# Reading the interface of a minibinder against a phage helix-turn-helix protein

The starting design is a 93-residue, three-helix minibinder that rests mainly its first and third helices on a helix-turn-helix domain containing protein from an uncultured Caudovirales phage.

Target: MSARARATDPWTSMDAAMRVATQPLKSRILYLFEEHRYPLTDEQLIALYRKQAISYRWSLASDSGIRSRRSELVDEGELIDTGRTELTVSGRHTTLWGLPWLLS

Starting design: DDEDDEKRSKRATKKARKIVSKYLDEFKKKSGGKPTDKEADKYLKELKKAIEPFIDENFPDYSEPLKKFILKNLYKDMKALFKNYVEEQKAKQ

Here is the predicted structure of the unmutated complex.
């Protein structure tokens, strides 16, 4: 359940935004989804993070660290399972994640 | 450690709420129960200026794009607080 899905209580939404803001990797991941404006698989997110970390001079993050923070953001409702998948390089289907308010 | 991060998160959230409450309470007082969207926008501009140094103080090591992103997200919630009050008072008429 997303605190942002509680659009009728902006105080709760602001608390959630501040909680994420104090966690740099989560903030960076959400920023990347916002900047990209399209759903991303974990592999795409990891690749995007590596590219943008150079440009923004962000610290390195492991693949597993990014996946874990993404999983936590989903549990917290900041990201959602879009119900869509995409093929990996190996040909397996993997979940496309997205910002709830950008999916329409 | 994780407990220290949690305490920082709670402190930052409390500070942000305090700043927002100050401006929202003043808006409610000055509007006298008949607030307008135009008045809300004026207070929101001053609130945004007040939040900018708070972002700089609490996230000094964040990149400028990330600070702007954090401010953008907070502003959405701040705007909703003021606009909801305007709509609530309209509904009481």
């Amino acid at each position: 359940m997303s605190a942002r899905a509680r659009a009728t209580d902006p105080w709760t939404s602001m608390d959630a935004a501040m909680r994420v803001a104090t966690q740099p990797l989560k903030s960076r991941i959400l920023y990347l989804f916002e900047e990209h404006r399209y759903p991303l698989t974990d592999e795409q997110l990891i690749a995007l993070y590596r590219k943008q970390a150079i440009s923004y001079r962000w610290s390195l993050a492991s693949d597993s660290g990014i996946r874990s923070r993404r999983s936590e953001l989903v549990d917290e409702g900041e990201l959602i399972d879009t119900g869509r998948t995409e093929l990996t390089v190996s040909g397996r289907h993997t979940t496309l994640w997205g910002l709830p308010w950008l999916l329409s | 450690d994780d407990e220290d991060d949690e305490k920082r998160s709670k402190r930052a959230t409390k500070k942000a709420r305090k700043i927002v409450s100050k401006y929202l309470d003043e808006f409610k007082k000055k509007s006298g129960g008949k607030p307008t969207d135009k008045e809300a926008d004026k207070y929101l501009k001053e609130l945004k200026k007040a939040i900018e140094p708070f972002i700089d103080e609490n996230f000094p090591d964040y990149s400028e794009p990330l600070k702007k992103f954090i401010l953008k997200n907070l502003y959405k919630d701040m705007k909703a607080l003021f606009k909801n009050y305007v709509e609530e008072q309209k509904a009481k008429q």

Binder helix 1 runs along the target helix bearing W11, M14, D15, M18, R19 and T22. In the binder loop before helix 3, F59 and Y62 cover target A21, T22 and P24. Helix 3 then stretches from target R28, Y31 and E34 back to target M14 and P10.

Every structure and change in binding here is computed rather than measured. Each design is compared with the reference, the best design so far, which at first is the starting one. Swaps always name binder residues.

## D5S + A12L + D77G

Binder D5 has no stable contact, A12 grazes target M18 and T22, and D77 packs against and hydrogen-bonds to target S13 and M14. The design ranks better and becomes the reference.

L12 now rests on target M18, while S5 and G77 only brush the target. Leucine's larger nonpolar surface may outweigh the lost hydrogen bonds, or removing two aspartates may help; the swaps cannot be judged separately.

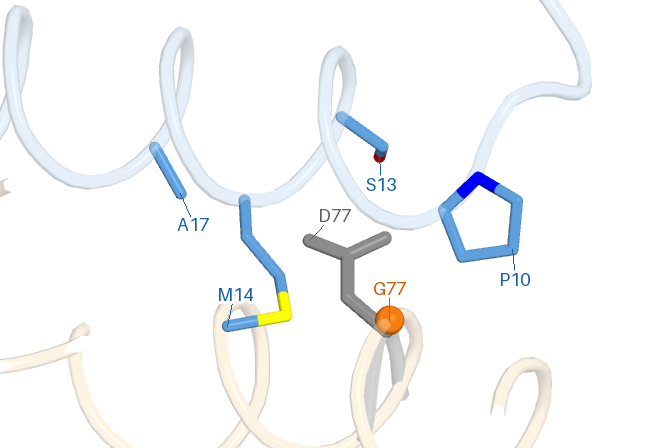
D77G beside target P10, S13, M14 and A17, with the old side chain in gray, the new residue in orange and target residues in blue. Here and below, any dashes link polar atoms that lie close in one sampled model; the text goes by what most predictions agree on, which may be fewer bonds.

## L74F + M78W

On helix 3, L74 lies against target A17 and M18, and M78 just reaches target M14. The result ranks about the same, so neither swap is kept.

F74 has the same partners and W78 settles on target M14, but binder F59 loses target M18. This patch seems to accept more bulk without rewarding it.

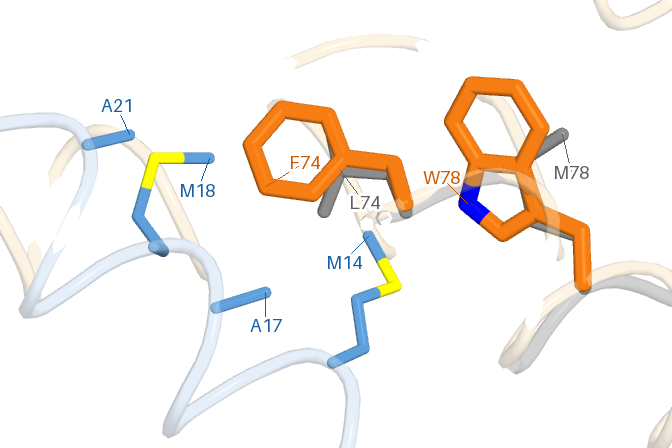
L74F and M78W with target M14, A17, M18 and A21.

## S5D + L12A + L66Q

Binder S5 skims target T22 and Q23, L12 covers target M18, and L66, early in helix 3, lies across target S27, R28 and Y31. This combination ranks worse.

Q66 hydrogen-bonds to target S27, R28 and the P24 backbone but leaves Y31. D5 has no steady partner, A12 meets target T22, and binder F54 and F59 lose target M18. The new hydrogen bonds apparently do not repay the lost nonpolar packing.

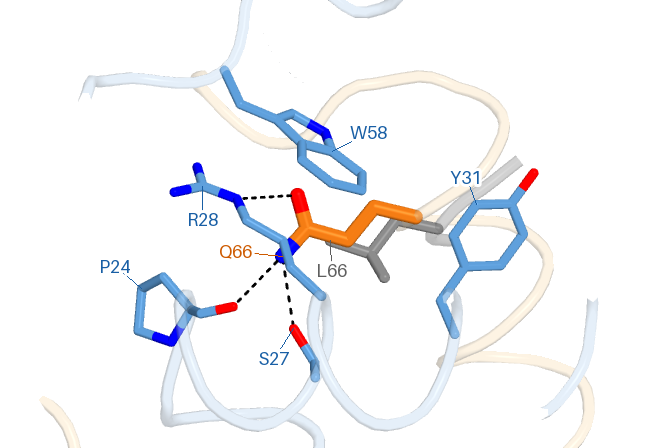
L66Q among target P24, S27, R28, Y31 and W58.

## S9W + P65Y + N73F

In the reference, S9 touches target T22, P65 sits on target Y31 and Y56, and N73 grazes target A17. With three aromatics added, the design ranks worse.

W9 reaches target D15, M18 and R19, and F73 spreads over target A17, V20, L30 and E78. However, Y65 keeps only target Y31, and binder L12 and F59 leave target M18. The rings may be displacing useful contacts as they make their own.

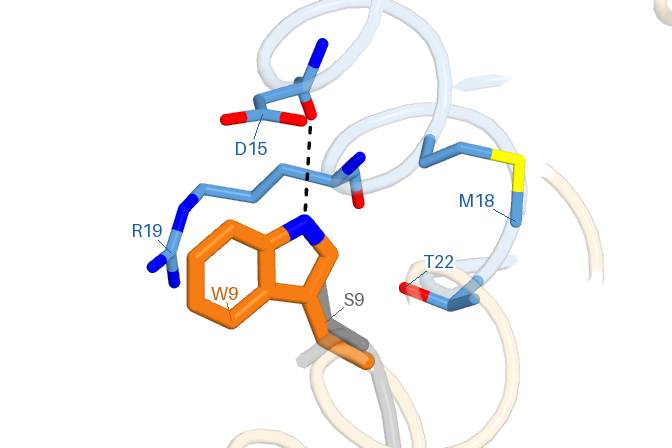
S9W near target D15, M18, R19 and T22.

## R8K + N73M

Both old residues make only glancing contact, R8 on helix 1 with target T22 and N73 on helix 3 with target A17. The pair ranks better and is carried forward.

K8 packs against target T22, which binder S9 releases, and M73 meets target V20. A flexible, nonpolar methionine plausibly suits this hydrophobic spot better than an amide does.

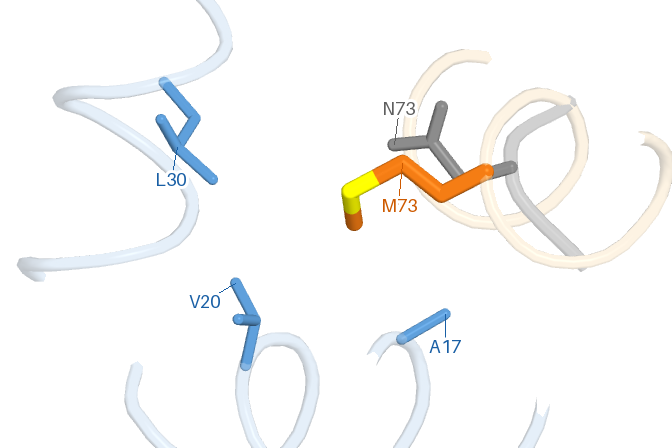
N73M with target A17, V20 and L30.

## Y62L + F69I + L74F

Loop residue Y62 hydrogen-bonds to the backbone of target A21 and leans on target P24. F69 covers target L30, Y31 and E34, and L74 covers target M14, A17 and M18. The design ranks far worse.

I69 and F74 keep those partners, whereas L62 has no lasting contact. Since L74F was tolerated alongside M78W, losing the tyrosine is the leading suspect, though F69I may contribute.

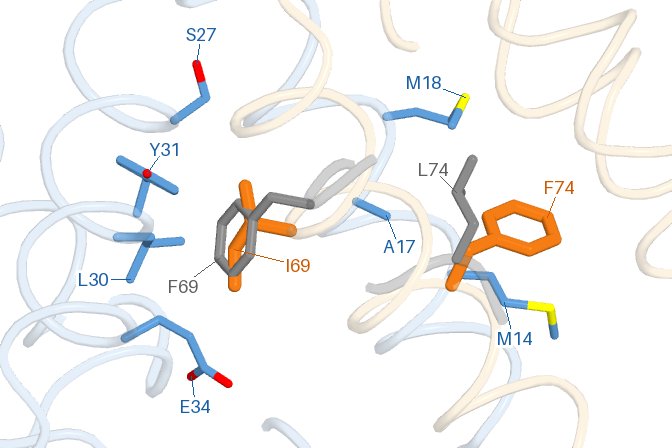
F69I and L74F amid target M14, A17, M18, L30, Y31 and E34.

## S63K + F69V

Loop residue S63 brushes target W58, while F69 lies on target L30, Y31 and E34. These swaps rank worse than the reference.

K63 finds no steady partner. V69 keeps target L30 and E34 and gains W101, but loses Y31. A short, branched side chain probably covers this surface less well than a ring.

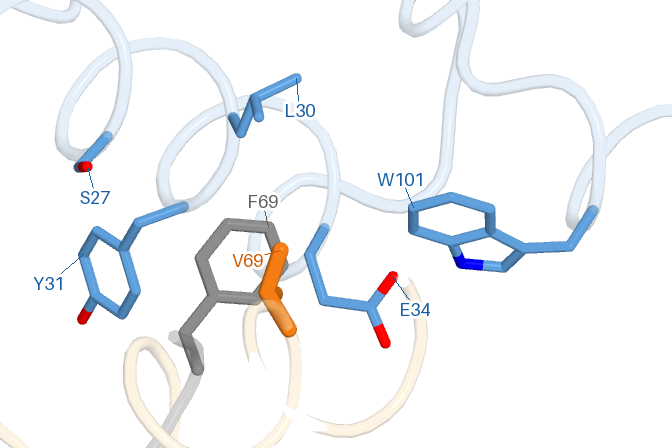
F69V beside target S27, L30, Y31, E34 and W101.

## Y62W + M78N

Binder Y62 holds the target's A21 backbone and P24, and M78 lightly touches target M14. The outcome is a far worse ranking.

W62 rests on target A21 without the hydrogen bond or the P24 contact, and N78 remains marginal. Binder L12 also shifts from target M18 to T22. An aromatic ring alone seems insufficient at position 62, where tyrosine's shape and hydroxyl may both matter.

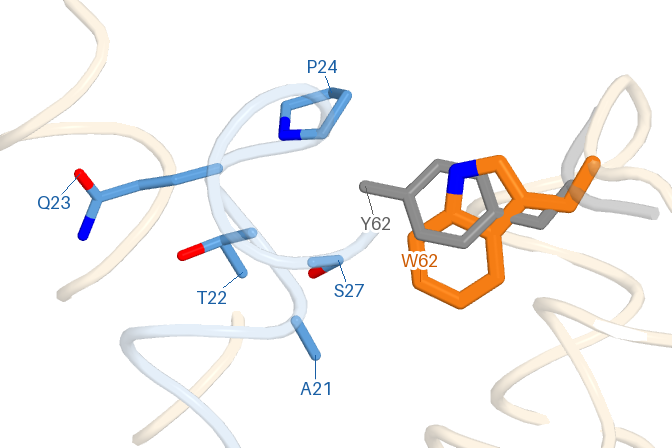
Y62W with target A21, T22, Q23, P24 and S27.

## A16N + L66E + K92L

On helix 1, A16 grazes target M18. On helix 3, L66 spans target S27, R28 and Y31, and K92 has no stable contact. This design ranks better and takes over as the reference.

E66 forms a salt bridge with target R28 and a hydrogen bond with W58 while still lying against Y31. N16 packs against target M18, binder Y62 gains target S27 and R28, and L92 stays uninvolved. Glutamate may work by combining charge pairing with packing on target Y31, neither of which the earlier glutamine offered.

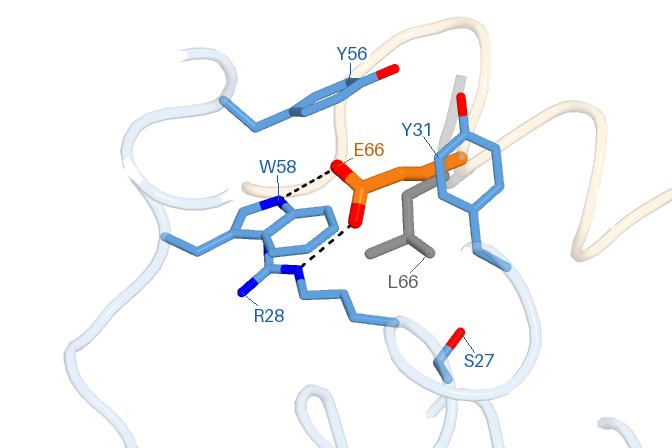
L66E among target S27, R28, Y31, Y56 and W58.

## S9N + T13Y + M73Y

Binder S9 touches target R19 and T22, T13 sits on target D15, and M73 now only skims target A17, E78 and W101. Together the swaps rank far worse.

Y73 packs broadly and hydrogen-bonds to target E78, Y13 moves onto target M18 and R19, and N9 keeps target T22. Meanwhile binder K8, L12 and V20 lose packing contacts. As with the earlier aromatic trio, added bulk may unseat helix 1.

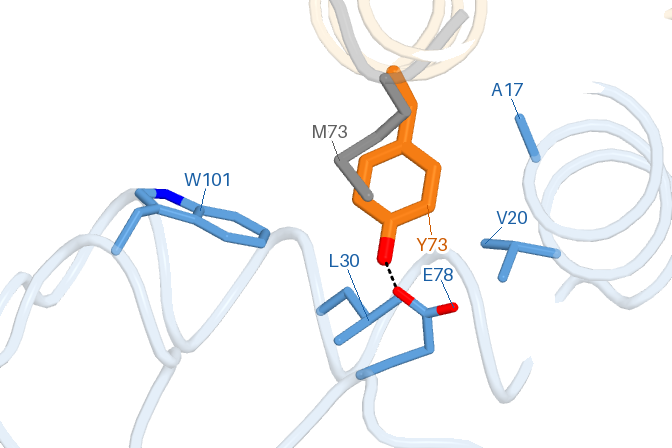
M73Y with target A17, V20, L30, E78 and W101.

## S5F + I70Y + K76R

Binder S5 brushes target T22 and Q23, while on helix 3, I70 rests on target A21 and K76 on target W101. The design ranks far worse.

The binder shifts its pose, with F5 on target P24, Y70 on target M18 and R76 salt-bridged to target E78. Binder K8, S9 and L12 lose contacts. One reading is that tyrosine cannot fit isoleucine's space over target A21.

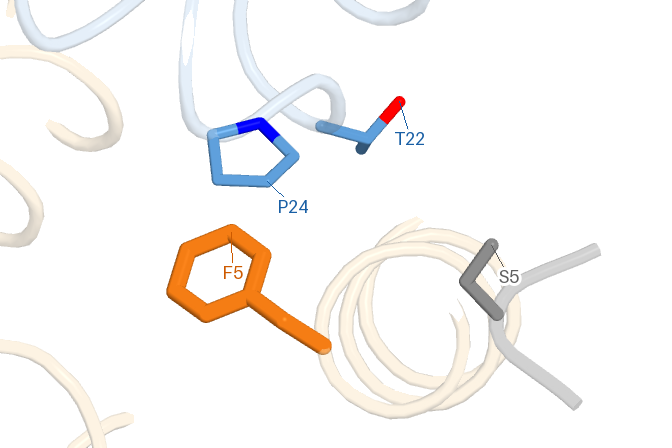
S5F near target T22 and P24, with the old binder laid onto the new pose.

## E66W + K76S + N84F

Along helix 3, E66 engages target R28, Y31 and W58, K76 lies on target W101, and N84 just reaches target P10. Replacing them ranks far worse.

W66 packs in the same site but forms neither the salt bridge nor the hydrogen bond. S76 and F84 have no steady partners. Bulk seems a poor substitute for glutamate's polar bonds, and leaving target W101 may add to the cost.

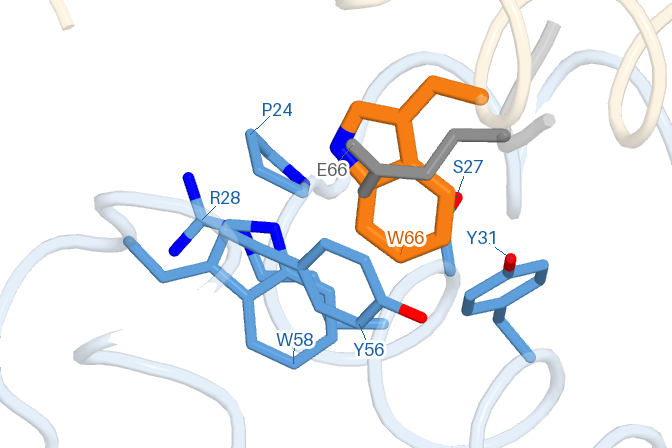
E66W among target P24, S27, R28, Y31, Y56 and W58.

## P65V + L74Y

P65, at the start of helix 3, touches target Y31, and L74 nestles among target M14, A17 and M18. This pair ranks far worse.

V65 keeps target Y31, and Y74 loses only target A17. Such modest contact changes do not explain so large a drop. Burying a hydroxyl or losing proline's rigidity could be responsible.

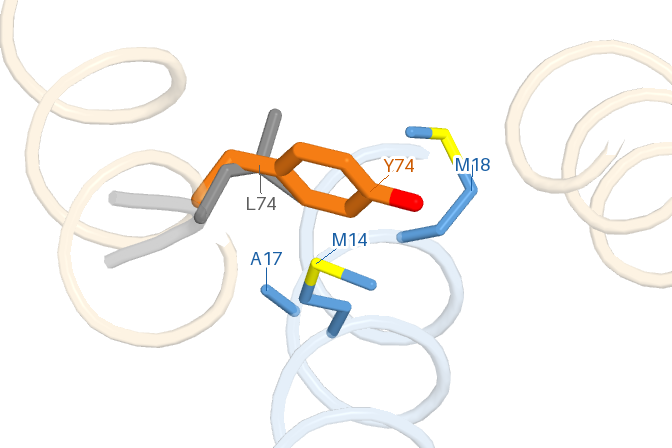
L74Y against target M14, A17 and M18.

## D4S + K30E + S31T

Binder D4, near the N-terminus, and K30 and S31, late in helix 1, make no stable target contact. The ranking is essentially unchanged, and the reference stays.

The new residues do not engage the target either, which probably explains why even a charge reversal matters so little here.

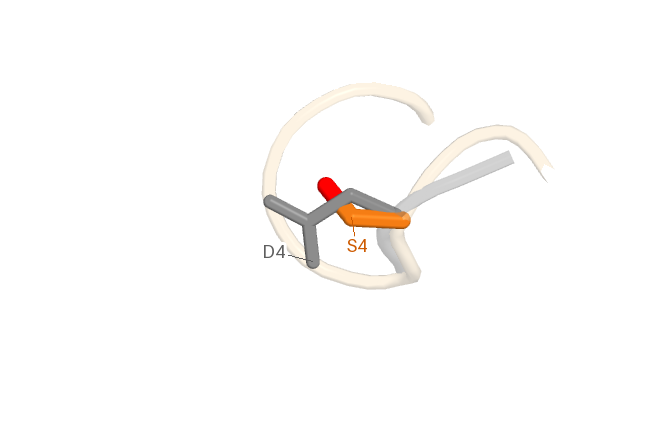
D4S, with no target residue close enough to be drawn.

## E66D + K72D + M73L

Binder E66 pairs with target R28 and also holds Y31 and W58. K72 pairs with target E34, and M73 skims target A17, E78 and W101. Against the reference, this design ranks far worse.

D66 keeps the salt bridge but loses both aromatic partners, D72 disengages, and L73 meets target A17. Aspartate is probably too short at 66, and at 72 it may be repelled by target E34.

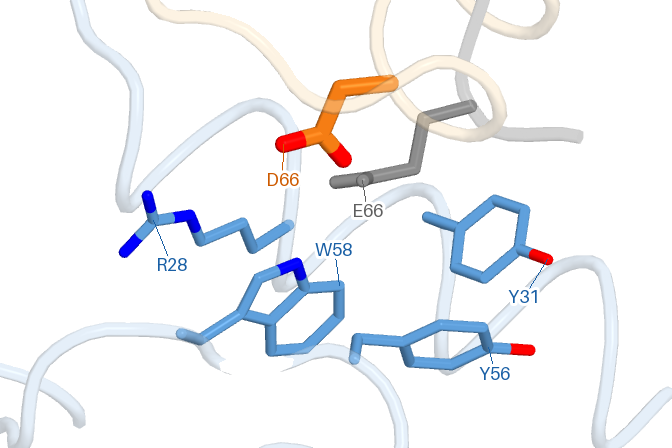
E66D with target R28, Y31, Y56 and W58.

## E66K + M73D + L74A

These swaps replace E66, the partner of target R28, Y31 and W58; M73, loosely beside target A17, E78 and W101; and L74, seated on target M14, A17 and M18. The result ranks far worse.

The binder cannot be placed reliably, so no new contacts can be read. Plausible causes are a positive charge facing target R28, an acid near target E78, and a cavity where leucine was.

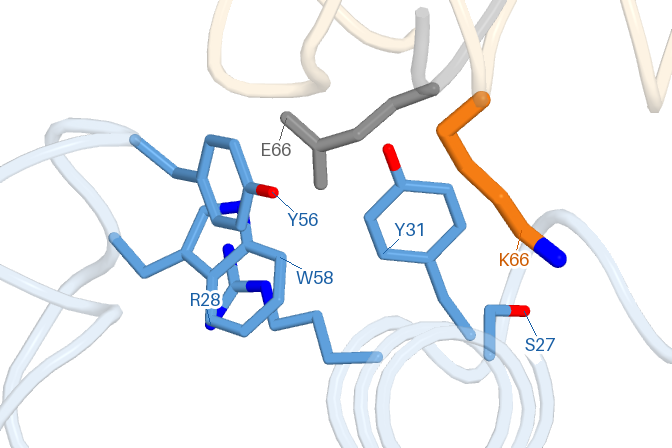
E66K with target S27, R28, Y31, Y56 and W58.

## R17H + D61P + Y62E

On helix 1, R17 lies on target W11 and salt-bridges to D15. In the loop, the D61 backbone hydrogen-bonds to target R28, and Y62 contacts target A21, P24, S27 and R28. The design ranks far worse.

H17 keeps both partners, with a hydrogen bond replacing the salt bridge. P61 disengages, and E62 makes only a backbone hydrogen bond to target W58. Binder F59 also loses target M18 and T22, suggesting that the loop no longer fits.

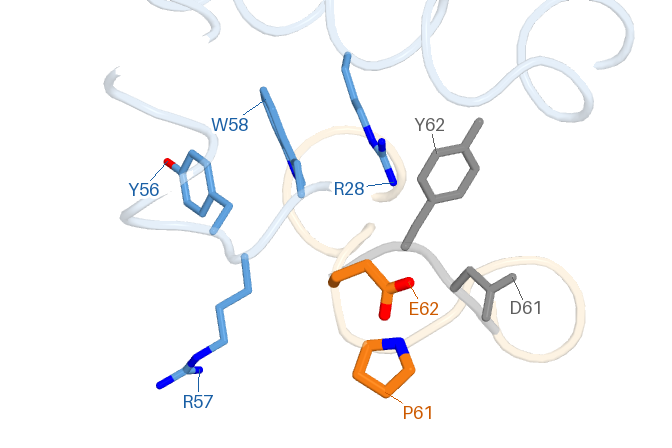
Y62E and D61P near target R28, Y56, R57 and W58, with the old binder laid onto the new pose.

## F59M + Y62F + P65V

Binder F59 covers target M18, A21 and T22, Y62 bonds to the target's A21 backbone while touching P24, S27 and R28, and P65 meets target Y31. These swaps rank far worse.

M59 keeps only target A21. F62 touches target A21 and P24 but lacks the hydrogen bond, and V65 contacts target Y31 and Y56. The missing hydroxyl and smaller loop footprint are likely costs, although P65V also appeared in an earlier large drop.

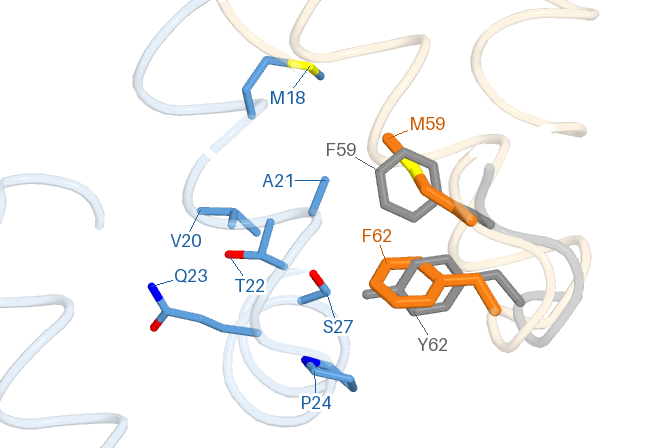
Y62F and F59M beside target M18, A21, T22, P24 and S27.

## The resulting design

The best design overall carries D5S + R8K + A12L + A16N + L66E + N73M + D77G + K92L. It ranks far better than the start, and its interface is confidently predicted.

Final sequence: DDEDSEKKSKRLTKKNRKIVSKYLDEFKKKSGGKPTDKEADKYLKELKKAIEPFIDENFPDYSEPEKKFILKMLYKGMKALFKNYVEEQKALQ

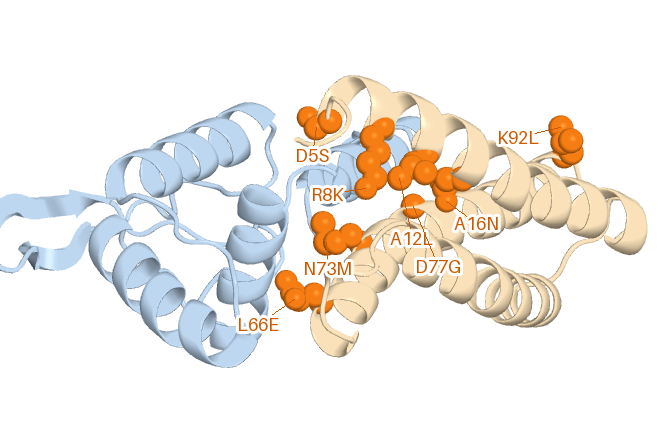
The whole final complex, with the target in pale blue, the binder in pale orange and side chains that differ from the start as orange spheres.

## What this target wants from a binder

Because swaps always come in groups, preferences at single positions are inferences. The predictions most consistently favor tyrosine at binder position 62, bonded to the target's A21 backbone: every design replacing it ranks far worse. At 66 they favor glutamate, which has the charge to pair with target R28 and the length to reach target Y31 and W58.

Over target M14, A17, M18 and A21, they favor a nonpolar cover from binder L12, F54, F59, I70 and L74, with N16 alongside and glycine at 77. They also favor binder P65 and F69 on target Y31, and a flexible methionine at 73. The best design keeps salt bridges from binder R17 to target D15 and from binder K72 to target E34, with binder K76 on target W101.

The predictions disfavor designs that put large aromatics at binder positions 5, 9, 13, 66, 70 or 73, tyrosine or alanine at 74, or like charges opposite target R28 and E34. Additional contacts tend to be favored only when the loop and the packing around target M18 stay in place.